Designing a minibinder for an acyl-CoA thioesterase

An exposed strand edge offers backbone hydrogen bonds, but the surface beside it mixes oily, polar and charged groups, and a binder must suit them all at once. That is the problem posed by this site on an acyl-CoA thioesterase from Planctomycetota.

Target sequence, possibly a single domain: MPESESPIERPKCSLTIRVRYVECDPMGYLHHSNYLPYFEMGRTELLRQSGANYRDLEEQGFFFVVAKIAVNFRRPARYDDPLELITRITRQTHVRIDHAYELYHQESRLLLATAETTIACVDHQGKITAIPESLGAKRI

Starting binder, 68 residues: SDIRLVIYYFKKDGKYYALVIIEDENGKILFKELIEIKKLSSSKDVEKKIFKYVFDKKKFSWSDFLFN

Predicted starting complex, target first:
Amino acid sequence: MPESESPIERPKCSLTIRVRYVECDPMGYLHHSNYLPYFEMGRTELLRQSGANYRDLEEQGFFFVVAKIAVNFRRPARYDDPLELITRITRQTHVRIDHAYELYHQESRLLLATAETTIACVDHQGKITAIPESLGAKRI
Amino acid sequence: SDIRLVIYYFKKDGKYYALVIIEDENGKILFKELIEIKKLSSSKDVEKKIFKYVFDKKKFSWSDFLFN
Repeated sequence: MPESESPIERPKCSLTIRVRYVECDPMGYLHHSNYLPYFEMGRTELLRQSGANYRDLEEQGFFFVVAKIAVNFRRPARYDDPLELITRITRQTHVRIDHAYELYHQESRLLLATAETTIACVDHQGKITAIPESLGAKRI
Repeated sequence: SDIRLVIYYFKKDGKYYALVIIEDENGKILFKELIEIKKLSSSKDVEKKIFKYVFDKKKFSWSDFLFN
């Protein structure tokens, strides 16, 4: 990596999420499968804050598929817990976007989970294609 | 006692796969399976099926984690 390159400040967003009963297992814990919709909400909102959205990109023929998910589950969340999700871009190439996520219990500030995703831009046939220039890395 | 789940999605020989790995806090592999899937995932249904298989049927639920 070039050592002379200045760090690029990357955007992040914060969402407040209230855990709903339907998202929980019978013991009242947020089911592991329902963390992923929260991460999706985070990266969707981050893109929207830049002035874009995934639906408009899809209408233009640009689709984003998940290539990797990594989640560290540390502590459970319970029905009706107020959570804060922090989402940020950690890397973007001409075809891929990496996001990182931190999920906190809002009141106690305990870190409940962390995650990383890689999404890749594809066309209608599922072939890797370049992220449109209108979306460029500096806008996300 | 953290649990880490990693899923890699890829295509090989015209078929789609998910490699699912669960590790403990020390990096010990607790579960590793290659699962054929219908398509690369932009769909919550694929992830939900994988998570239900892993966390409900392989004893990695919060109840198993907290009470064992």

Every structure here is modelled, and every effect on binding is predicted from those models rather than measured. Each step modifies the incumbent, the best design so far, and its replacements are kept only where stated. Replaced residues belong to the binder, and the residues they contact belong to the target.

Step 1. Q: Val6 grazes the target strand around Ile69, Ser61 brushes His32, and Phe65 has no stable partner. What follows from Val6 to Pro, Ser61 to Thr and Phe65 to Arg? A: The set is predicted to be very harmful, and no reliable bound arrangement emerges. Proline may disrupt the binder's pairing strand, though its effect is not isolated.

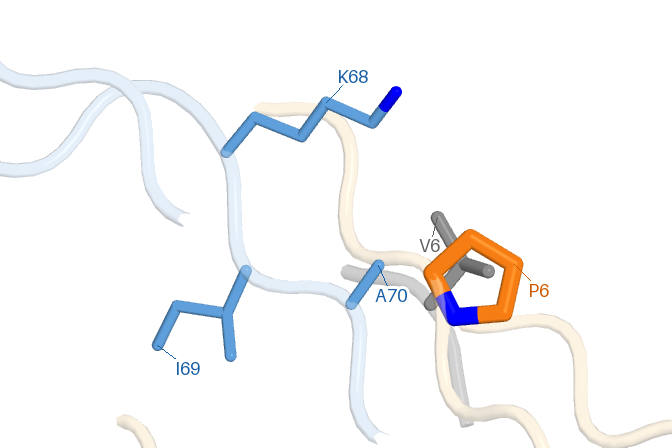
Val6 to Pro, overlaid on the earlier pose, with the old side chain gray, the new one orange, and target Lys68, Ile69 and Ala70 blue. Each close-up shows one of several predicted models, with close polar atoms joined by dashes; the text counts only contacts that most of the models share.

Step 2. Q: Leu5 and Tyr9 pair with the backbones of Val71 and Ala67, while Lys52 skims His31 and Asp56 hydrogen-bonds to it. How do Leu5 to Glu, Tyr9 to Asp, Lys52 to Ala and Asp56 to Ser fare? A: They are strongly disfavored by the calculation. The binder cannot be placed reliably, perhaps because two new carboxylates would face nonpolar surface.

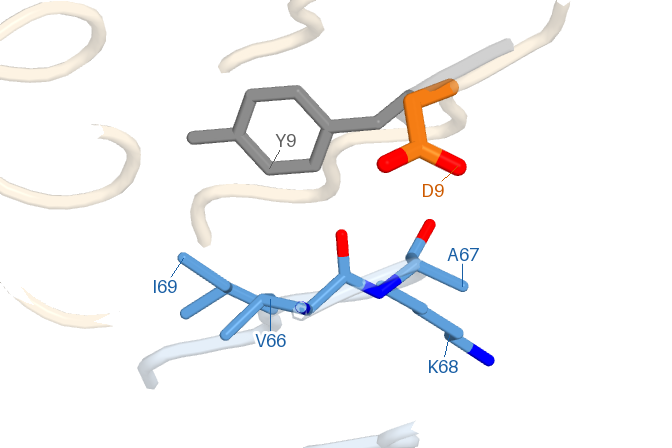
Tyr9 to Asp, with target Val66 through Ile69.

Step 3. Q: Leu5 pairs with Val71, Ser42 touches Val65, and Phe51 lies against His32, Ser33, Leu36 and Phe73. What about Leu5 to His, Ser42 to Asn and Phe51 to Met? A: This is predicted to be harmful. Met51 keeps the same partners and His5 adds Phe73, but Asn42 leaves Val65. That loss, or burying a polar histidine, could be responsible.

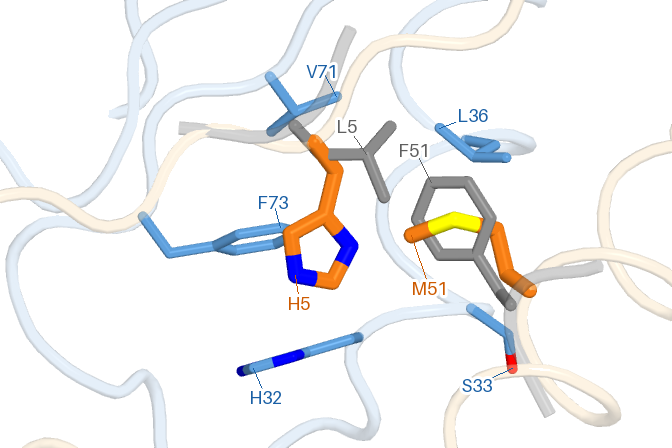
Phe51 to Met and Leu5 to His, with target Leu36, Val71 and Phe73.

Step 4. Q: Val6 grazes Ala70, Ile7 pairs with Ile69, Tyr9 covers Val66, Ala67 and Ile69, and Lys44 meets Pro37. What comes of Val6 to Thr, Ile7 to Val, Tyr9 to Met and Lys44 to Pro? A: The combination is favored by the calculation and becomes the incumbent. Thr6 rests against Ala70, Val7 against Ile69, and Pro44 against Leu36 and Glu40, while Met9 retains Val66 and Ala67. Binder Arg4 gains a salt bridge to Glu116. Strand and helix may now sit more snugly.

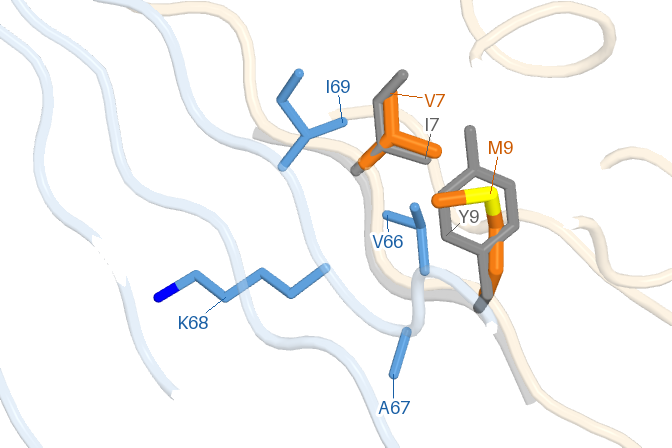
Tyr9 to Met and Ile7 to Val, with target Val66 through Ile69.

Step 5. Q: Asp2 now skims Arg74, Ile3 pairs with Phe73, and Phe51 contacts Ser33, Leu36, Val71 and Phe73. What do Asp2 to Asn, Ile3 to Phe and Phe51 to Leu do? A: They are predicted to be harmless, with no clear gain. Asn2 meets Arg74 and Phe3 covers His32 and Phe73, possibly offsetting Leu51's loss of Val71 and Phe73.

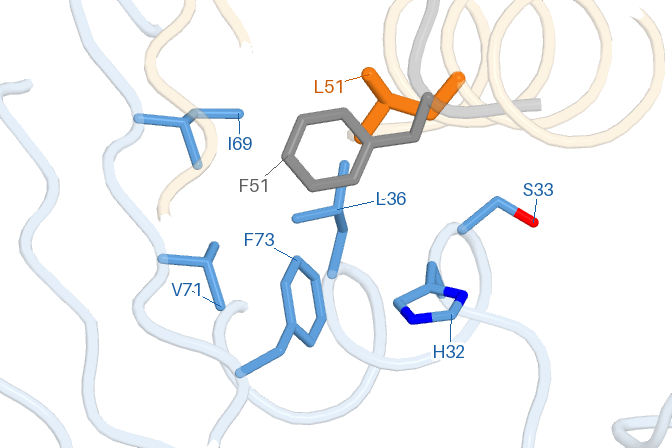
Phe51 to Leu, with target Ser33, Leu36, Val71 and Phe73.

Step 6. Q: Asp2 and Ser43 lightly touch Arg74 and Glu40 respectively, Thr6 meets Ala70, and Phe55 contacts His32 and Phe73. How do Asp2 to Gln, Thr6 to Ile, Ser43 to Asn and Phe55 to Tyr fare? A: They are disfavored by the calculation. Gln2 hydrogen-bonds to Arg74, but Tyr55 loses Phe73 and binder Asp56 releases His31. The added hydroxyl may fit poorly here.

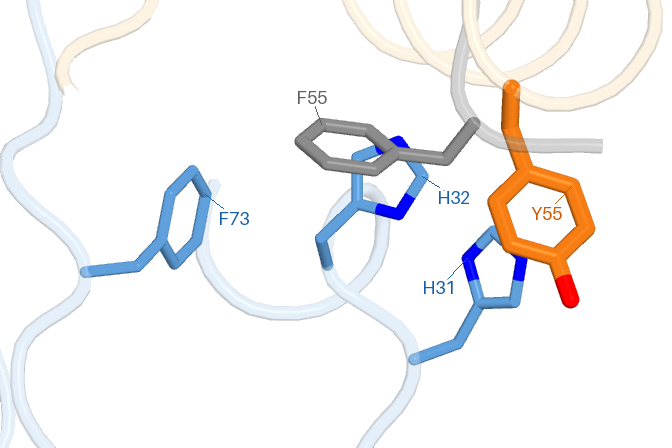
Phe55 to Tyr, with target His31, His32 and Phe73.

Step 7. Q: Leu5 and Ser41 bond to the target backbone, Glu47 lies against Val66 and Ile69, and Phe55 against His32 and Phe73. What follows from Leu5 to Gly, Ser41 to Met, Glu47 to Lys and Phe55 to Asn? A: Together they are predicted to be very harmful. The binder shifts, with Lys47 meeting Ser33, Asn34 and Pro37, and Asn55 hardly reaching the target. The backbone bonds at 5 and 41 survive, suggesting that lost side-chain packing matters.

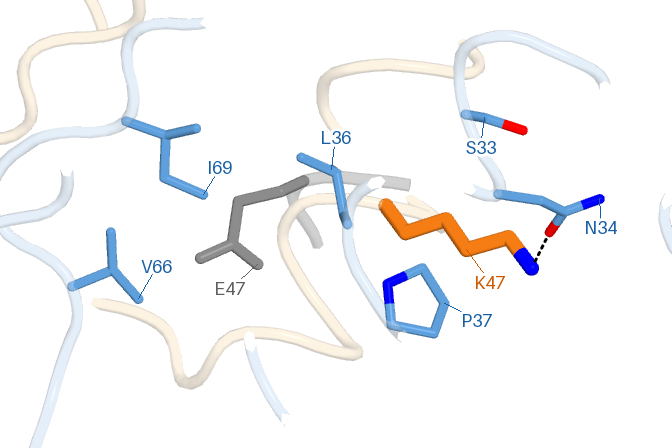
Glu47 to Lys, with target Ser33, Asn34, Pro37, Val66 and Ile69.

Step 8. Q: Ser1 brushes Phe73, Leu40 touches Val65, Ser41 pairs with Val66, and binder Leu66 lacks a lasting contact. What about Ser1 to Asp, Leu40 to Lys, Ser41 to Asn and Leu66 to Met? A: This set is disfavored by the calculation. Met66 reaches Pro76, but the binder's loop loses both its Val65 packing and its Val66 bond, which probably costs more.

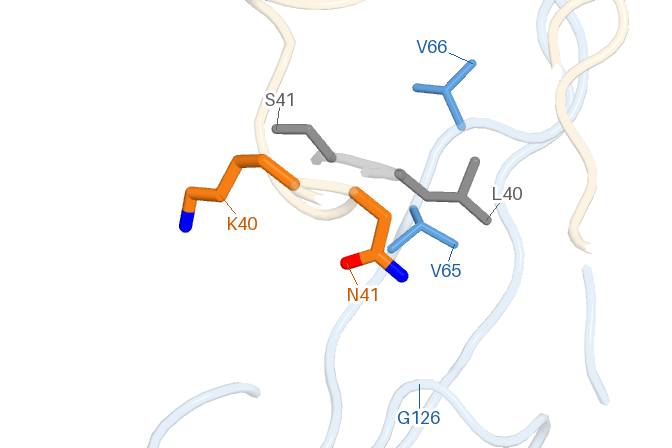
Ser41 to Asn and Leu40 to Lys, with target Val65, Val66 and Gly126.

Step 9. Q: Asp2 skims Arg74, Ser41 pairs with Val66, and Ser63 has no stable partner. What comes of Asp2 to Glu, Ser41 to Thr and Ser63 to Thr? A: The replacements are predicted to be harmless, and the incumbent stays. Thr41 preserves the backbone bond. Glu2 forms a salt bridge with Arg74, perhaps too exposed to water to add much.

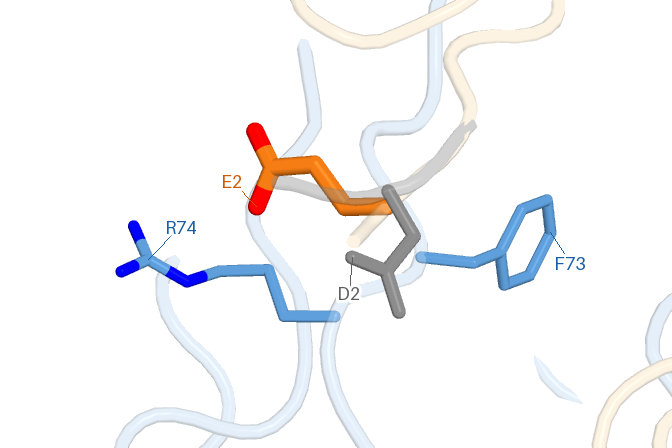
Asp2 to Glu, with target Phe73 and Arg74.

Step 10. Q: Thr6 contacts Ala70, Met9 covers Val66 and Ala67, and Pro44 meets Leu36 and Glu40. What happens with Thr6 to Val, Met9 to Tyr and Pro44 to Lys? A: Restoring these starting residues is predicted to be harmful. Tyr9 regains Ile69, but Lys44 only grazes Glu40 and binder Ser41 loses its backbone bond. Val7 alone therefore seems insufficient to explain step 4.

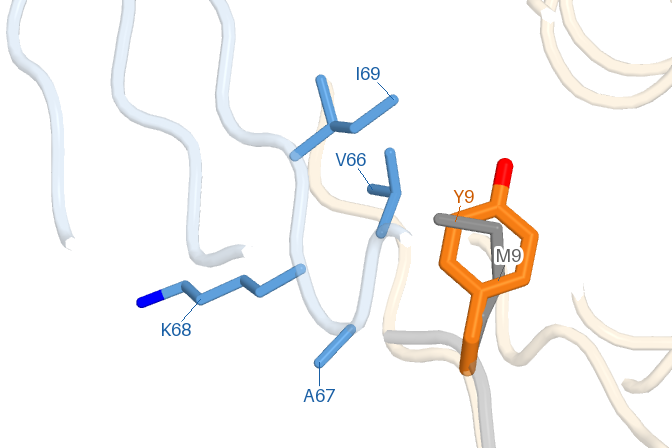
Met9 to Tyr, with target Val66 through Ile69.

Step 11. Q: Glu47 contacts Val66 and Ile69, Lys48 lies along the target helix and bonds to Asn34, and Phe55 meets His32 and Phe73. How do Glu47 to Lys, Lys48 to Arg and Phe55 to Leu fare? A: The trio is disfavored by the calculation. Lys47 and Arg48 largely disengage, and Leu55 moves to His31. Positive charge alone apparently cannot preserve the contacts at 48.

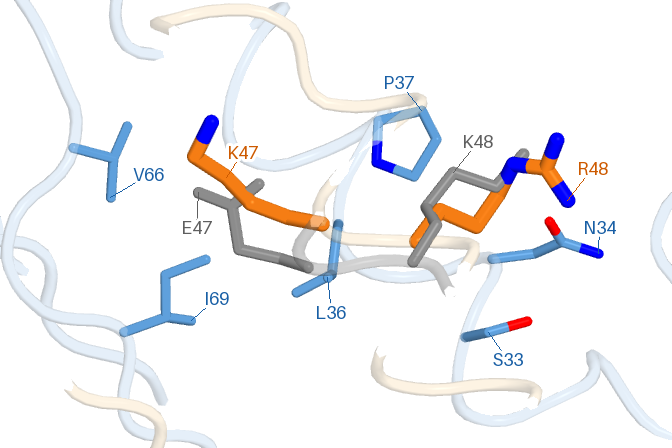
Glu47 to Lys and Lys48 to Arg, with target Asn34, Leu36, Val66 and Ile69.

Step 12. Q: Thr6, Met9 and Ser41 line the target strand, while Phe55 touches His32 and Phe73. What do Thr6 to Ile, Met9 to Ile, Ser41 to Gln and Phe55 to Ile do? A: They are predicted to be harmful. Both strand isoleucines keep their partners, so the likelier causes are Gln41 losing the Val66 bond and Ile55 trading Phe73 for His31.

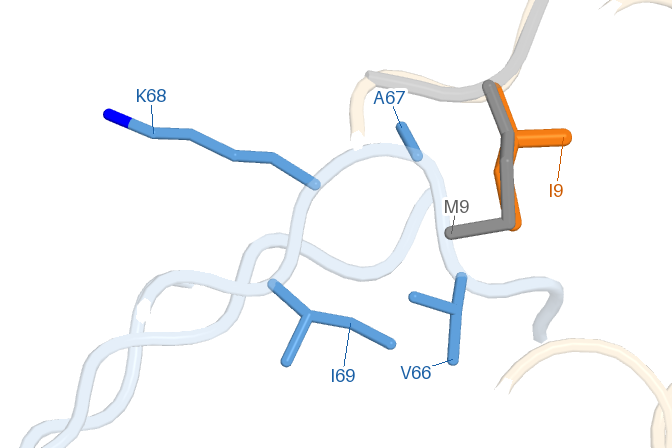
Met9 to Ile, with target Val66 through Ile69.

Step 13. Q: Ser1 brushes Phe73, Phe51 contacts Ser33, Leu36, Val71 and Phe73, and Leu66 has no regular partner. What about Ser1 to Gln, Phe51 to Val and Leu66 to Met? A: These are predicted to be helpful, and all enter the incumbent. Val51 sits against His32, Ser33 and Leu36, Met66 reaches Pro76, and Gln1 remains peripheral. Binder Leu5 now touches Phe73, possibly using room the ring vacated.

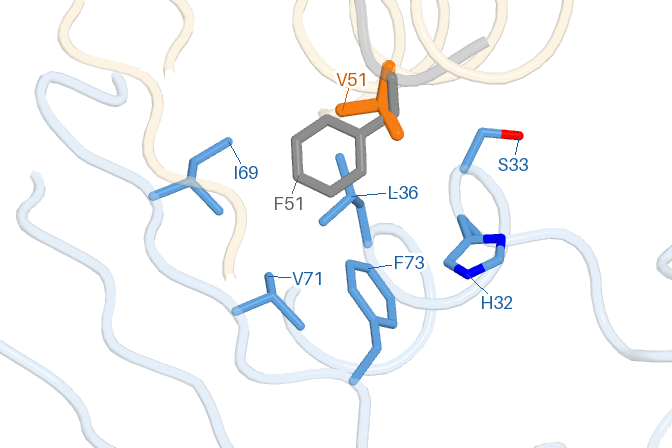
Phe51 to Val, with target His32, Ser33, Leu36 and Phe73.

Step 14. Q: Ser41 pairs with Val66, Val51 meets His32, Ser33 and Leu36, and Ser63 skims Met27. What follows from Ser41 to Thr, Val51 to Phe and Ser63 to Thr? A: The variant is disfavored by the calculation. Phe51 regains Val71 and Phe73, while binder Leu5 loses Phe73. Both threonines were tolerated in step 9, making the ring the likeliest cause.

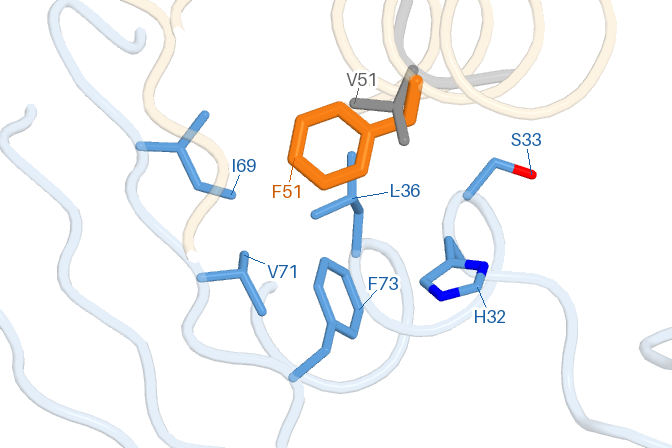
Val51 to Phe, with target His32, Leu36, Val71 and Phe73.

Step 15. Q: Gln1 grazes Phe73, Ser41 pairs with Val66, Asp56 bonds to His31, and Phe60 brushes His32. How do Gln1 to Asn, Ser41 to Leu, Asp56 to Glu and Phe60 to Gly fare? A: They are predicted to be harmful. Leu41 keeps its backbone bond, but Glu56 loses the bond to His31. Glutamate may be too long, and Gly60 may loosen its loop.

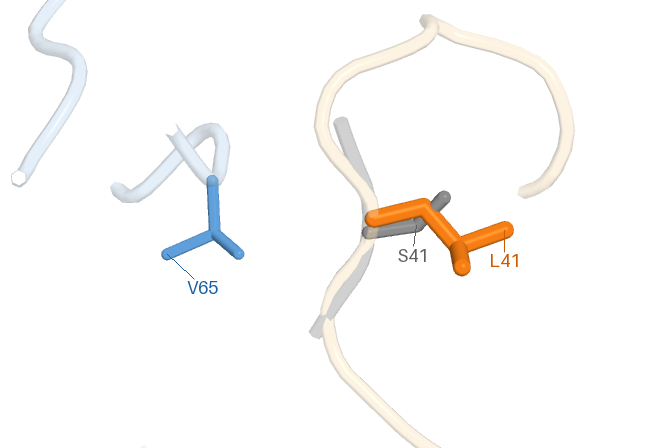
Ser41 to Leu, with target Val65.

Step 16. Q: Ile3 pairs with Phe73, Glu47 touches Leu36 and Ile69, and Val51 rests against the target helix. What comes of Ile3 to Val, Glu47 to Ile and Val51 to Phe? A: This combination is disfavored by the calculation. Val3 stays paired and Ile47 adds Val66, yet binder Leu5 again loses Phe73 as Phe51 reaches it. The repetition suggests that valine suits this design better.

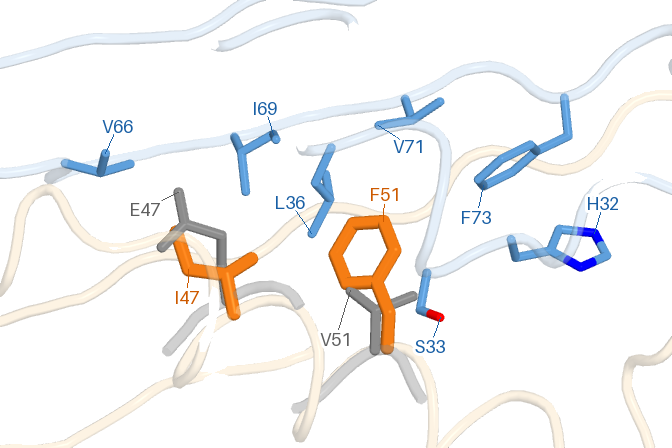
Val51 to Phe and Glu47 to Ile, with target Leu36, Val66, Ile69 and Phe73.

Step 17. Q: Val7 pairs with Ile69, Glu47 touches Leu36 and Ile69, Phe55 meets His32, and Asp56 bonds to His31. What do Val7 to Gly, Glu47 to Arg, Phe55 to Asp and Asp56 to Asn do? A: They are predicted to be very harmful. Arg47 forms a salt bridge with Glu40 and Asp55 bonds to His31, but Asn56 disengages and binder Trp62 loses Leu30 and Arg74. The new polar links probably cannot repay lost packing and a floppier strand.

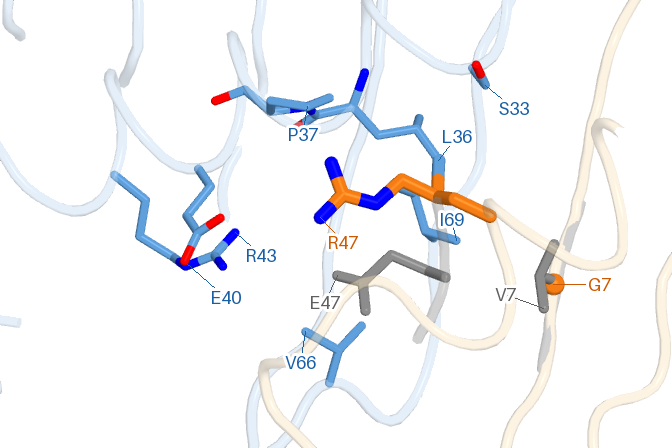
Glu47 to Arg and Val7 to Gly, with target Leu36, Glu40 and Ile69.

The best design overall comes from step 13 and also carries the replacements of step 4. Its modelled interface is confident, and it is favored over the start.

Final sequence: QDIRLTVYMFKKDGKYYALVIIEDENGKILFKELIEIKKLSSSPDVEKKIVKYVFDKKKFSWSDFMFN

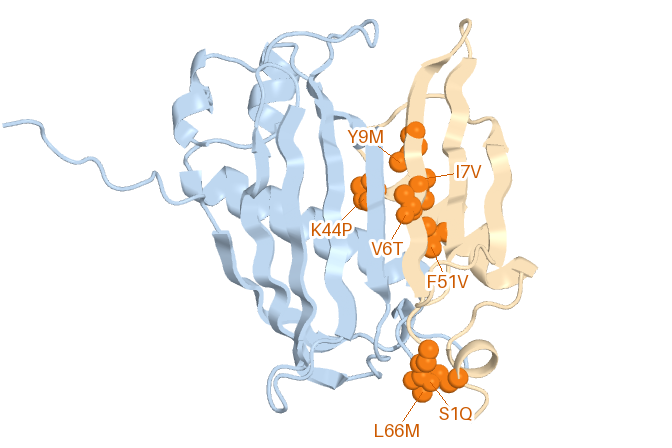
The final complex, with the target pale blue, the binder pale orange, and side chains that differ from the start as orange spheres.

The predictions favor a binder whose positions 3, 5, 7 and 9 pair with the backbones of target Phe73, Val71, Ile69 and Ala67 and carry nonpolar side chains, here Ile, Leu, Val and Met. In the binder's loop, Leu40 covers target Val65, and Ser or Thr at 41 maintains the bond to Val66.

On the binder's helices, they favor Pro44 near target Glu40, Glu47 against Leu36 and Ile69, Lys48 bonding to Asn34, a small nonpolar Val51, Phe55 against His32, and Asp56 bonding to His31. Binder Trp62, never replaced, spreads across target Tyr29, His32 and Phe73 through Pro76, with Met66 also touching Pro76.

They disfavor designs with proline, glycine or acidic residues in the middle of the pairing strand, positive charge at 47, or any tested substitute for Phe55. Because replacements always come in groups, these individual preferences remain inferences.